The target is L-dopachrome isomerase from a sea star of the order Valvatida, and the sequence used may be just one domain of it. The site combines the target's N-terminus with loops and short helices, largely near its C-terminal end.

Target sequence: MPVLKIITNIPKGEMASDLELKLSNKLKECITQWKEQYFTIWLLPGQRIIRGRDNSPNAIIELYCCAAFNDTETNRQITRLLIEFSSKELGIAQDRMSVLLYRLKSDCVGLANGTLVSDLVPEHTDLHRLSS

Starting sequence of the 86-residue minibinder: GIPFKVKKEGNKYTFKSDEFVVIFIVEPDNGVKSIVLYEVDDPNNPVEFHVTKSLLKDLKEQSKNFEDVLDKLADLVVQAYIMYGQ

Folding the sequences together gives this model.
Amino acid sequence: MPVLKIITNIPKGEMASDLELKLSNKLKECITQWKEQYFTIWLLPGQRIIRGRDNSPNAIIELYCCAAFNDTETNRQITRLLIEFSSKELGIAQDRMSVLLYRLKSDCVGLANGTLVSDLVPEHTDLHRLSS
Amino acid sequence: GIPFKVKKEGNKYTFKSDEFVVIFIVEPDNGVKSIVLYEVDDPNNPVEFHVTKSLLKDLKEQSKNFEDVLDKLADLVVQAYIMYGQ
């Protein structure tokens, strides 16, 4: 489950009512191997945040994903796409936004009954899809 | 948990819900040889899982019989698929 979290001082009332769905579509363009039905989009509008001692419009974009972010050029493309899109949608200058990419290990994702994902997948590999 | 319909064909157990199919190939000593999940709407893209000996032991201790072990395991496999692996 990829989780896209945006923390911003932009008020909720200045956001498009369908912004979560637009972000989901953009994230699908960034991480094409993941199905959009399993995305989590988490907006935190109207937050009290400053950037460089300045409370003008700003945002932090956090993207959490299992078995991802292993290729620097892919990470560069993801970062570019997210900043460009969020800048346009939120009206925030690109130099007042940052993207944090969090690679989740399988032993850091907990399930019901005290089970870790690492109990069900190989510790050092992505889930392997079988060809049909 | 997820309500599964269960079909046993020799050493193969198929757990089918509205959204997911989980297939186990089992061993004669109640081991698990393979675990495959696919979405009902996407049957051509199966995903392979495994189970650690420790988890399997814990489930056996918590379960009434081996089919109950596999039912609990199928539920966990679906959760792992949703949370971690596409």
């Amino acid at each position: 489950m990829p989780v896209l979290k945006i923390i911003t001082n932009i008020p909720k009332g200045e956001m498009a009512s369908d912004l979560e769905l637009k972000l989901s579509n953009k994230l699908k363009e960034c991480i094409t191997q993941w199905k959009e039905q399993y995305f989590t989009i988490w907006l935190l509008p109207g937050q009290r945040i400053i950037r460089g001692r300045d409370n003008s419009p700003n945002a932090i974009i956090e993207l959490y994903c299992c078995a991802a972010f292993n290729d620097t050029e892919t990470n560069r493309q993801i970062t570019r796409l997210l900043i460009e899109f969020s800048s346009k949608e939120l009206g925030i200058a690109q130099d007042r936004m940052s993207v944090l990419l969090y690679r989740l290990k399988s032993d850091c994702v907990g399930l019901a009954n005290g089970t870790l994902v690492s109990d069900l997948v190989p510790e050092h590999t992505d889930l392997h899809r079988l060809s049909s | 948990g997820i309500p599964f319909k269960v079909k046993k064909e020799g050493n193969k157990y198929t757990f089918k819900s509205d959204e997911f199919v989980v297939i186990f190939i089992v061993e004669p000593d109640n081991g698990v040889k393979s675990i495959v999940l696919y979405e009902v709407d996407d049957p051509n893209n199966p995903v392979e899982f495994h189970v650690t000996k420790s988890l399997l032991k814990d489930l056996k201790e918590q379960s009434k019989n081996f089919e109950d072990v596999l039912d609990k395991l199928a539920d966990l496999v679906v959760q792992a698929y949703i949370m971690y692996g596409q």

All structures and outcomes here come from computational prediction, with nothing measured at the bench. Every swap is in the binder, and each mutant is built on the running best and compared with it.

The first mutant has leucine in place of Phe49, a loop residue resting against the target's Leu120, Val121 and Leu127. Predicted affinity is essentially unchanged, and the running best stands. Leucine keeps only the Leu127 contact, which suggests that the aromatic ring is dispensable.

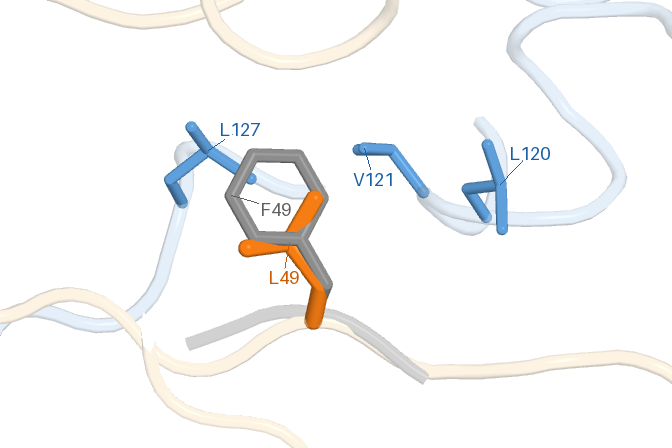
Leucine in place of Phe49 (old side chain gray, new orange), with the target's Leu120, Val121 and Leu127 in blue. Each close-up shows one of several predicted models, with close polar atoms joined by dashes; a bond that most other predictions lack is treated as absent in the text.

The second has leucine in place of Asn44, a loop residue grazing the target's Ser132, and isoleucine in place of Ala80, which meets the target's Leu120 from helix 2. The pair is expected to hurt severely and is dropped. No reliable binding position emerges. Isoleucine may crowd the alanine's space, although the swaps cannot be separated.

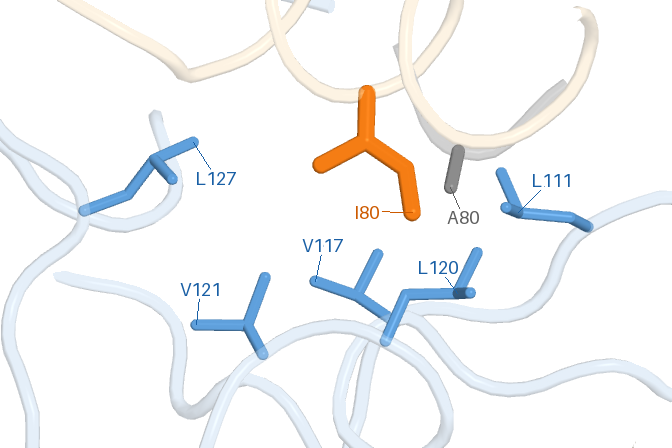
Isoleucine in place of Ala80, near the target's Leu111, Val117 and Leu120.

Next comes tyrosine in place of Phe20, which brushes the target's Tyr38 from strand 3. This mutant is predicted to bind more tightly and becomes the running best. The added hydroxyl hydrogen-bonds to Tyr38, probably turning a marginal contact into a useful one while preserving the ring.

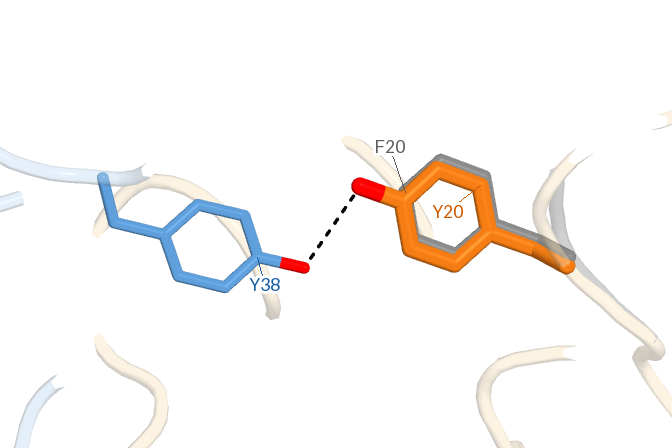
Tyrosine in place of Phe20, beside the target's Tyr38.

The fourth mutant combines valine in place of Leu59, in helix 1 at the fringe of the target's Asn113, with asparagine in place of Tyr81, which leans on the target's Tyr38 from helix 2. The modelled interaction gets weaker, so neither is kept. Asn81 hydrogen-bonds to Tyr38, but the binder shifts and loses backbone hydrogen bonds to the target's Asp119 and Leu120, which may outweigh the gain.

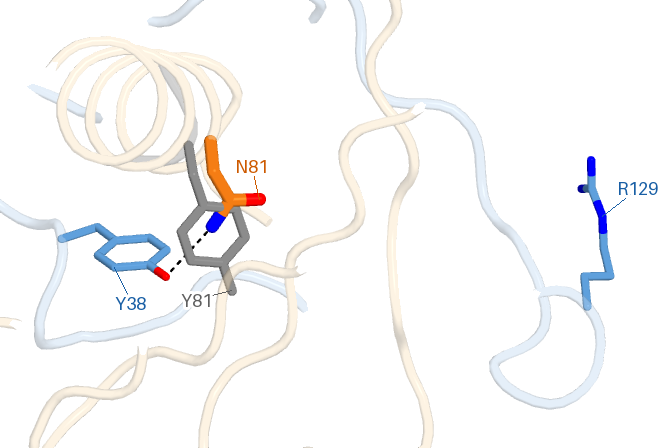
Asparagine in place of Tyr81, with the target's Tyr38 and Arg129.

The fifth carries alanine in place of Glu39, methionine in place of Leu76 and phenylalanine in place of Tyr84. From strand 4, Glu39 forms a salt bridge with the target's Lys35 and hydrogen-bonds to Gln37 and Tyr38. In helix 2, Leu76 touches the target's Ala112 and Thr115, while Tyr84 nestles among target residues including Cys66, Val117 and Val121 and hydrogen-bonds to the Thr125 backbone. Predicted affinity decreases sharply, and the mutant is discarded. The complex cannot be modelled with confidence, plausibly because the carboxylate and hydroxyl vanish together.

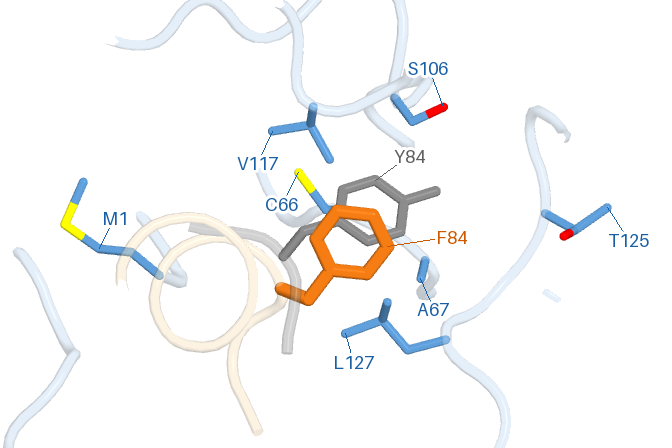
Phenylalanine in place of Tyr84, among the target's Cys66, Ser106, Val117 and Thr125.

Mutant six has leucine in place of Val51, a loop residue skimming the target's Asp119, and leucine in place of Met83, which lies against the target's Met1 and Val109 from helix 2. It is inferior by the score and is set aside. Leu51 remains peripheral, and Leu83 holds Met1 but loses Val109, perhaps for lack of methionine's reach.

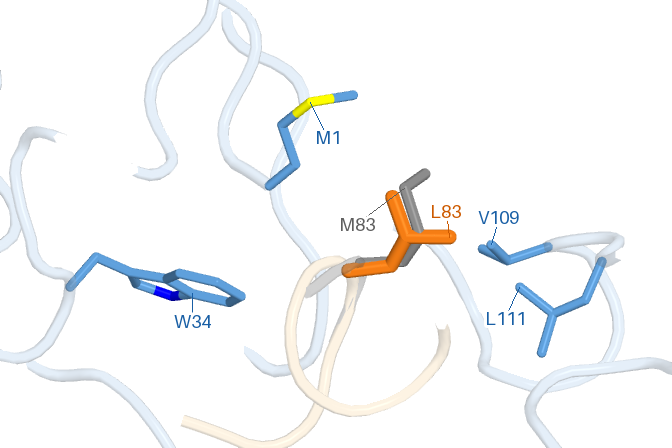
Leucine in place of Met83, near the target's Met1 and Val109.

The seventh has glutamate in place of Lys53, a helix 1 residue with no lasting target contact. The swap is expected to hurt, and lysine stays. Glutamate makes no contact either, and although the binder's Glu39 stops resting on the target's Tyr38, the contacts offer no clear explanation.

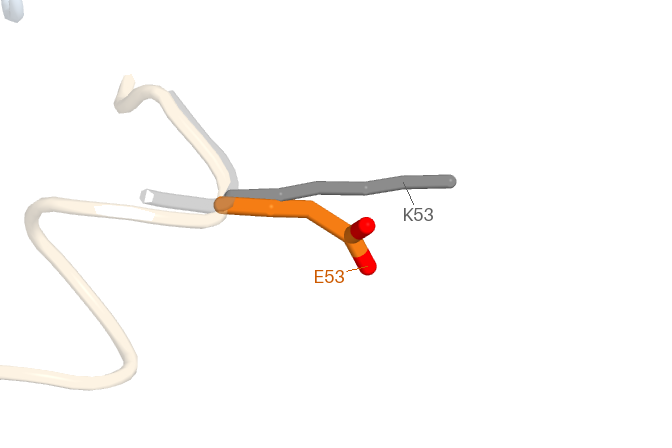
Glutamate in place of Lys53, with no target residue close enough to draw.

The eighth brings glutamine in place of Glu48, lysine in place of Thr52 and phenylalanine in place of Gly85. Loop residues Glu48 and Thr52 form backbone hydrogen bonds with the target's His128 and Asp119, respectively, and Gly85 in helix 2 grazes the target's Trp34. Predicted affinity increases, making this the running best. Gln48 lets go of the target, while Lys52 adds a salt bridge to Asp119, Phe85 meets the target's Val121 and Thr125, and the binder's Tyr84 gains hydrogen bonds to the target's Asp126. Charge pairing and nonpolar burial may both contribute.

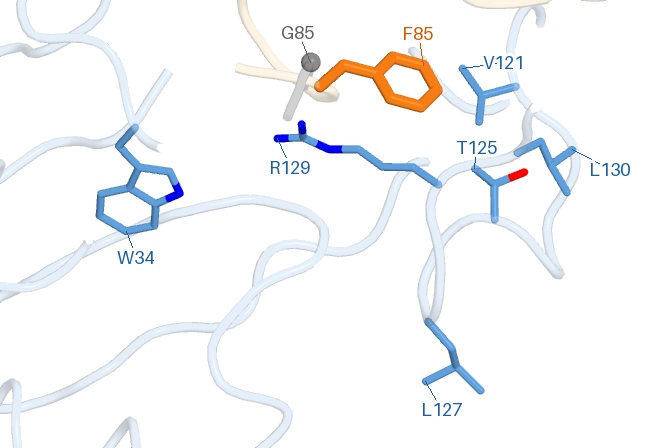
Phenylalanine in place of Gly85, near the target's Trp34, Val121 and Thr125.

Mutant nine has tyrosine in place of Glu39, the partner of the target's Lys35 and Tyr38, and asparagine in place of Phe85, which sits against the target's Val121 and Thr125. It is predicted to bind far more weakly and is rejected. Tyr39 retains both neighbours but not the salt bridge, and Asn85 hydrogen-bonds to the target's Trp34, Cys66 and Ala67. These bonds apparently cannot offset the lost charge pair and the loosened hold of the binder's Tyr84.

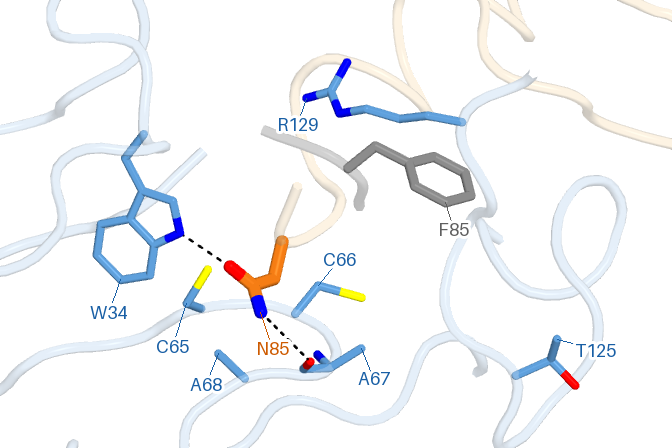
Asparagine in place of Phe85, with the target's Trp34, Cys66 and Ala67.

The tenth has valine in place of Met83, which contacts the target's Met1 and Val109. The modelled interaction weakens, so methionine remains. Valine keeps the same partners, leaving the result unexplained by contacts. As with leucine, a branched side chain may fit less well than a flexible one.

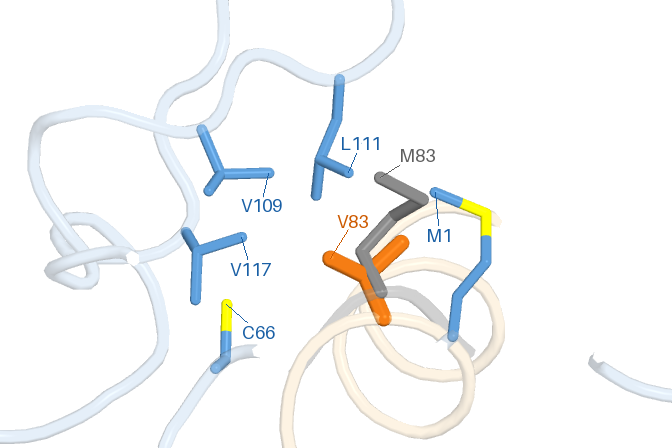
Valine in place of Met83, near the target's Met1, Val109 and Leu111.

The eleventh has tyrosine in place of Gln86, the binder's C-terminal residue, which rests on the target's Tyr38. Predicted affinity decreases, and the swap is dropped. Tyrosine also reaches the target's Met1, Gln33 and Lys35, but the binder's Tyr84 loses the target's Cys66, Ser106 and Val117. The new ring may pull that anchor out of position.

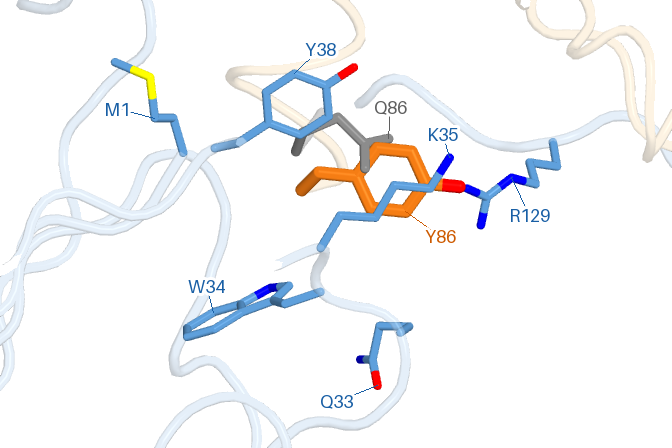
Tyrosine in place of Gln86, with the target's Met1, Gln33, Lys35 and Tyr38.

Mutant twelve pairs leucine in place of Phe49, now touching the target's Leu120 and Val121, with arginine in place of His50, which touches the target's Pro122 and forms a backbone hydrogen bond with Leu120. It is superior by the score and takes over as the running best. Leu49 keeps Leu120, while Arg50 stretches along Leu120 to Pro122 and adds hydrogen bonds to the target's backbone at Ser118 and Val121. Arginine, well suited to backbone carbonyls, is the likelier contributor, since leucine alone was neutral in the starting design.

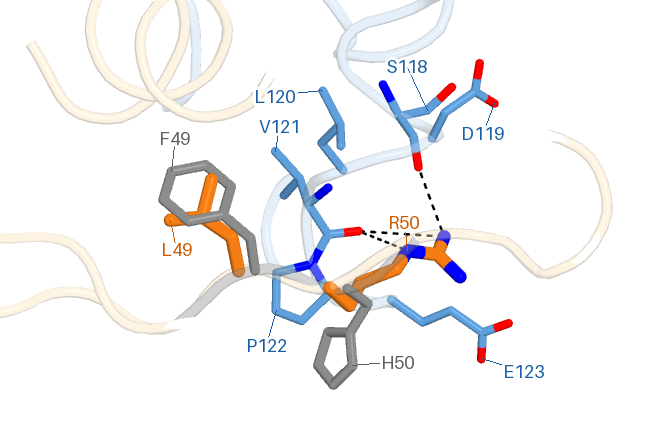
Arginine in place of His50 and leucine in place of Phe49, along the target's Ser118 to Glu123.

The thirteenth has arginine in place of Leu49, which contacts the target's Leu120, and tyrosine in place of Gln79, which meets the target's Leu111 and hydrogen-bonds to the Ala112 backbone from helix 2. The modelled interaction gets much weaker, and both are discarded. Arg49 bonds to the target's backbone at Ser118 and Asp119, but Tyr79 loses the Ala112 bond and the binder's Asp42 loses its salt bridge to the target's Lys35. Those losses probably dominate.

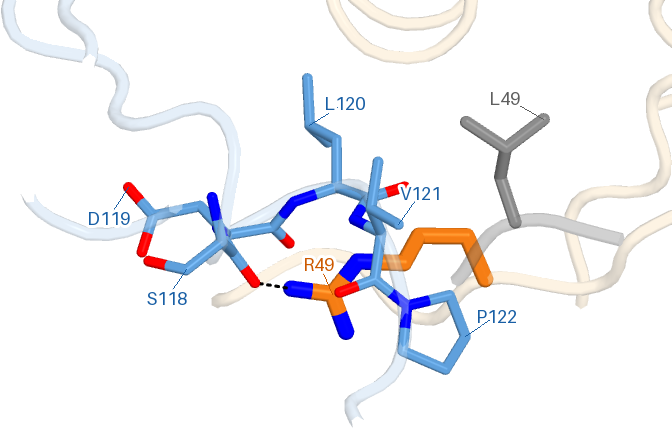
Arginine in place of Leu49, beside the target's Ser118 to Pro122.

The fourteenth has valine in place of Ala80, which faces the target's Leu120. This is expected to hurt greatly, so alanine is retained. Valine also reaches the target's Val117, but the binder's Leu76 parts from the target's Ala112. Together with the isoleucine mutant, this suggests a gap too tight for branched side chains.

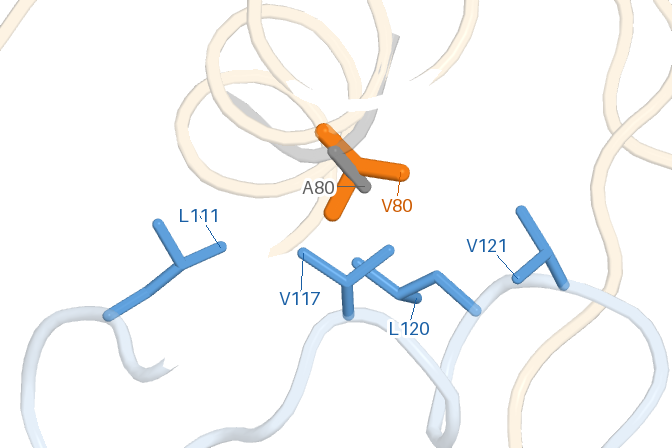
Valine in place of Ala80, near the target's Val117 and Leu120.

Mutant fifteen has tyrosine in place of Gln62, tryptophan in place of Gln79 and tyrosine in place of Ile82. Gln62 in helix 1 hydrogen-bonds to the target's Asn113, and Gln79 to the target's Ala112 backbone. Ile82 in helix 2 touches the target's Tyr38 and forms a backbone hydrogen bond with Met1. The mutant is far inferior by the score and is abandoned. Trp79 and Tyr82 find new neighbours, but these hydrogen bonds disappear and the binder shifts, pulling its Arg50 off the target's Leu120. The combined bulk may be excessive.

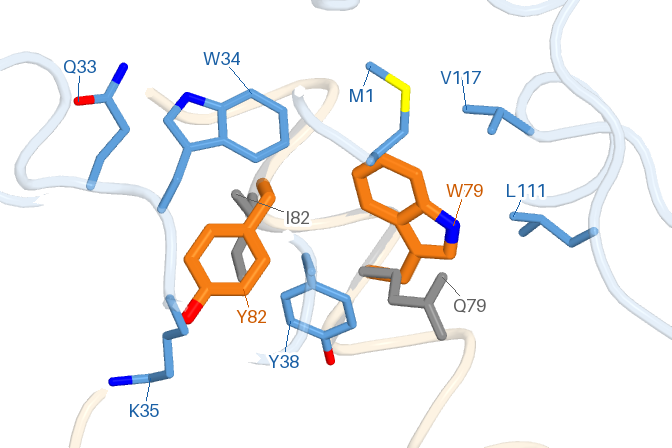
Tryptophan in place of Gln79 and tyrosine in place of Ile82, with the old binder laid onto the new pose near the target's Met1, Tyr38 and Leu111.

The sixteenth has glycine in place of Phe85, which by now lacks a persistent target contact. Predicted affinity decreases steeply, and phenylalanine stays. Glycine only brushes the target's Trp34 and Leu127, and the binder's Arg50 loses the target's Val121. Phenylalanine may act indirectly by steadying helix 2, since glycine and asparagine are both poor helix formers.

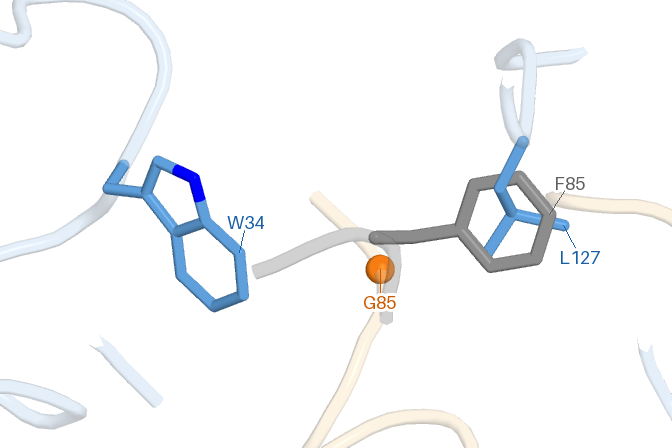
Glycine in place of Phe85, with the target's Trp34 and Leu127.

The seventeenth has glutamine in place of Arg50, which grips the target between Ser118 and Pro122, and proline in place of Ile82, which contacts the target's Met1 and Tyr38. It is predicted to bind much more weakly and is not kept. Gln50 moves toward the target's Glu123, giving up Ser118 and Leu120. Pro82 keeps its partners, but the binder's Met83 loses its backbone bond to Met1. Either the shorter side chain or a proline-distorted helix could be responsible.

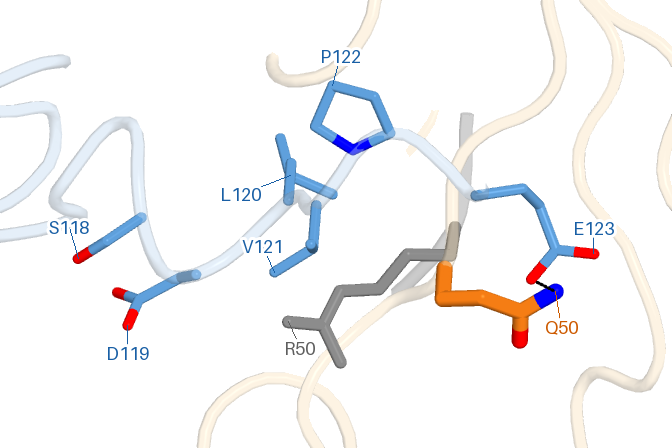
Glutamine in place of Arg50, along the target's Ser118 to Glu123.

The overall best is mutant twelve, carrying Tyr20, Gln48, Leu49, Arg50, Lys52 and Phe85. It is predicted to bind far more tightly than the start, with a confidently modelled interface.

Final sequence: GIPFKVKKEGNKYTFKSDEYVVIFIVEPDNGVKSIVLYEVDDPNNPVQLRVKKSLLKDLKEQSKNFEDVLDKLADLVVQAYIMYFQ

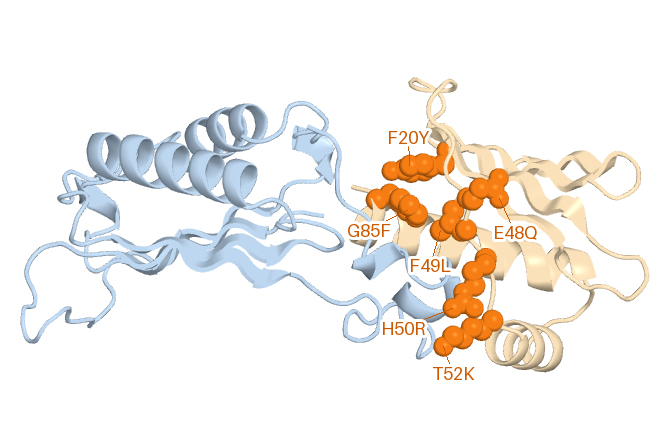
The final complex, with the target pale blue, the binder pale orange and side chains that differ from the start as orange spheres.

The predictions favor a binder whose helix 2 fits the target closely: small Ala80 against the target's Leu120, flexible Met83 at its Met1 and Val109, and Tyr84 seated among its Cys66, Ser106, Val117 and Val121, with Phe85 in support. In the binder's loop, they favor Arg50 along the target's Ser118 to Pro122 and Lys52 opposite its Asp119, while position 49 accepts leucine or phenylalanine. The binder's acidic Glu39 and Asp42 suit the target's Lys35, its Tyr20 offers a hydroxyl to the target's Tyr38, and its Gln62 and Gln79 bond to the target's Asn113 and Ala112, though several of these roles are never tested singly. The predictions disfavor branched side chains at binder positions 80 and 83, glutamate at 53, glycine at 85, tyrosine at 86 and, less certainly, aromatics at 79. Extra contacts are not expected to help when they displace these anchors.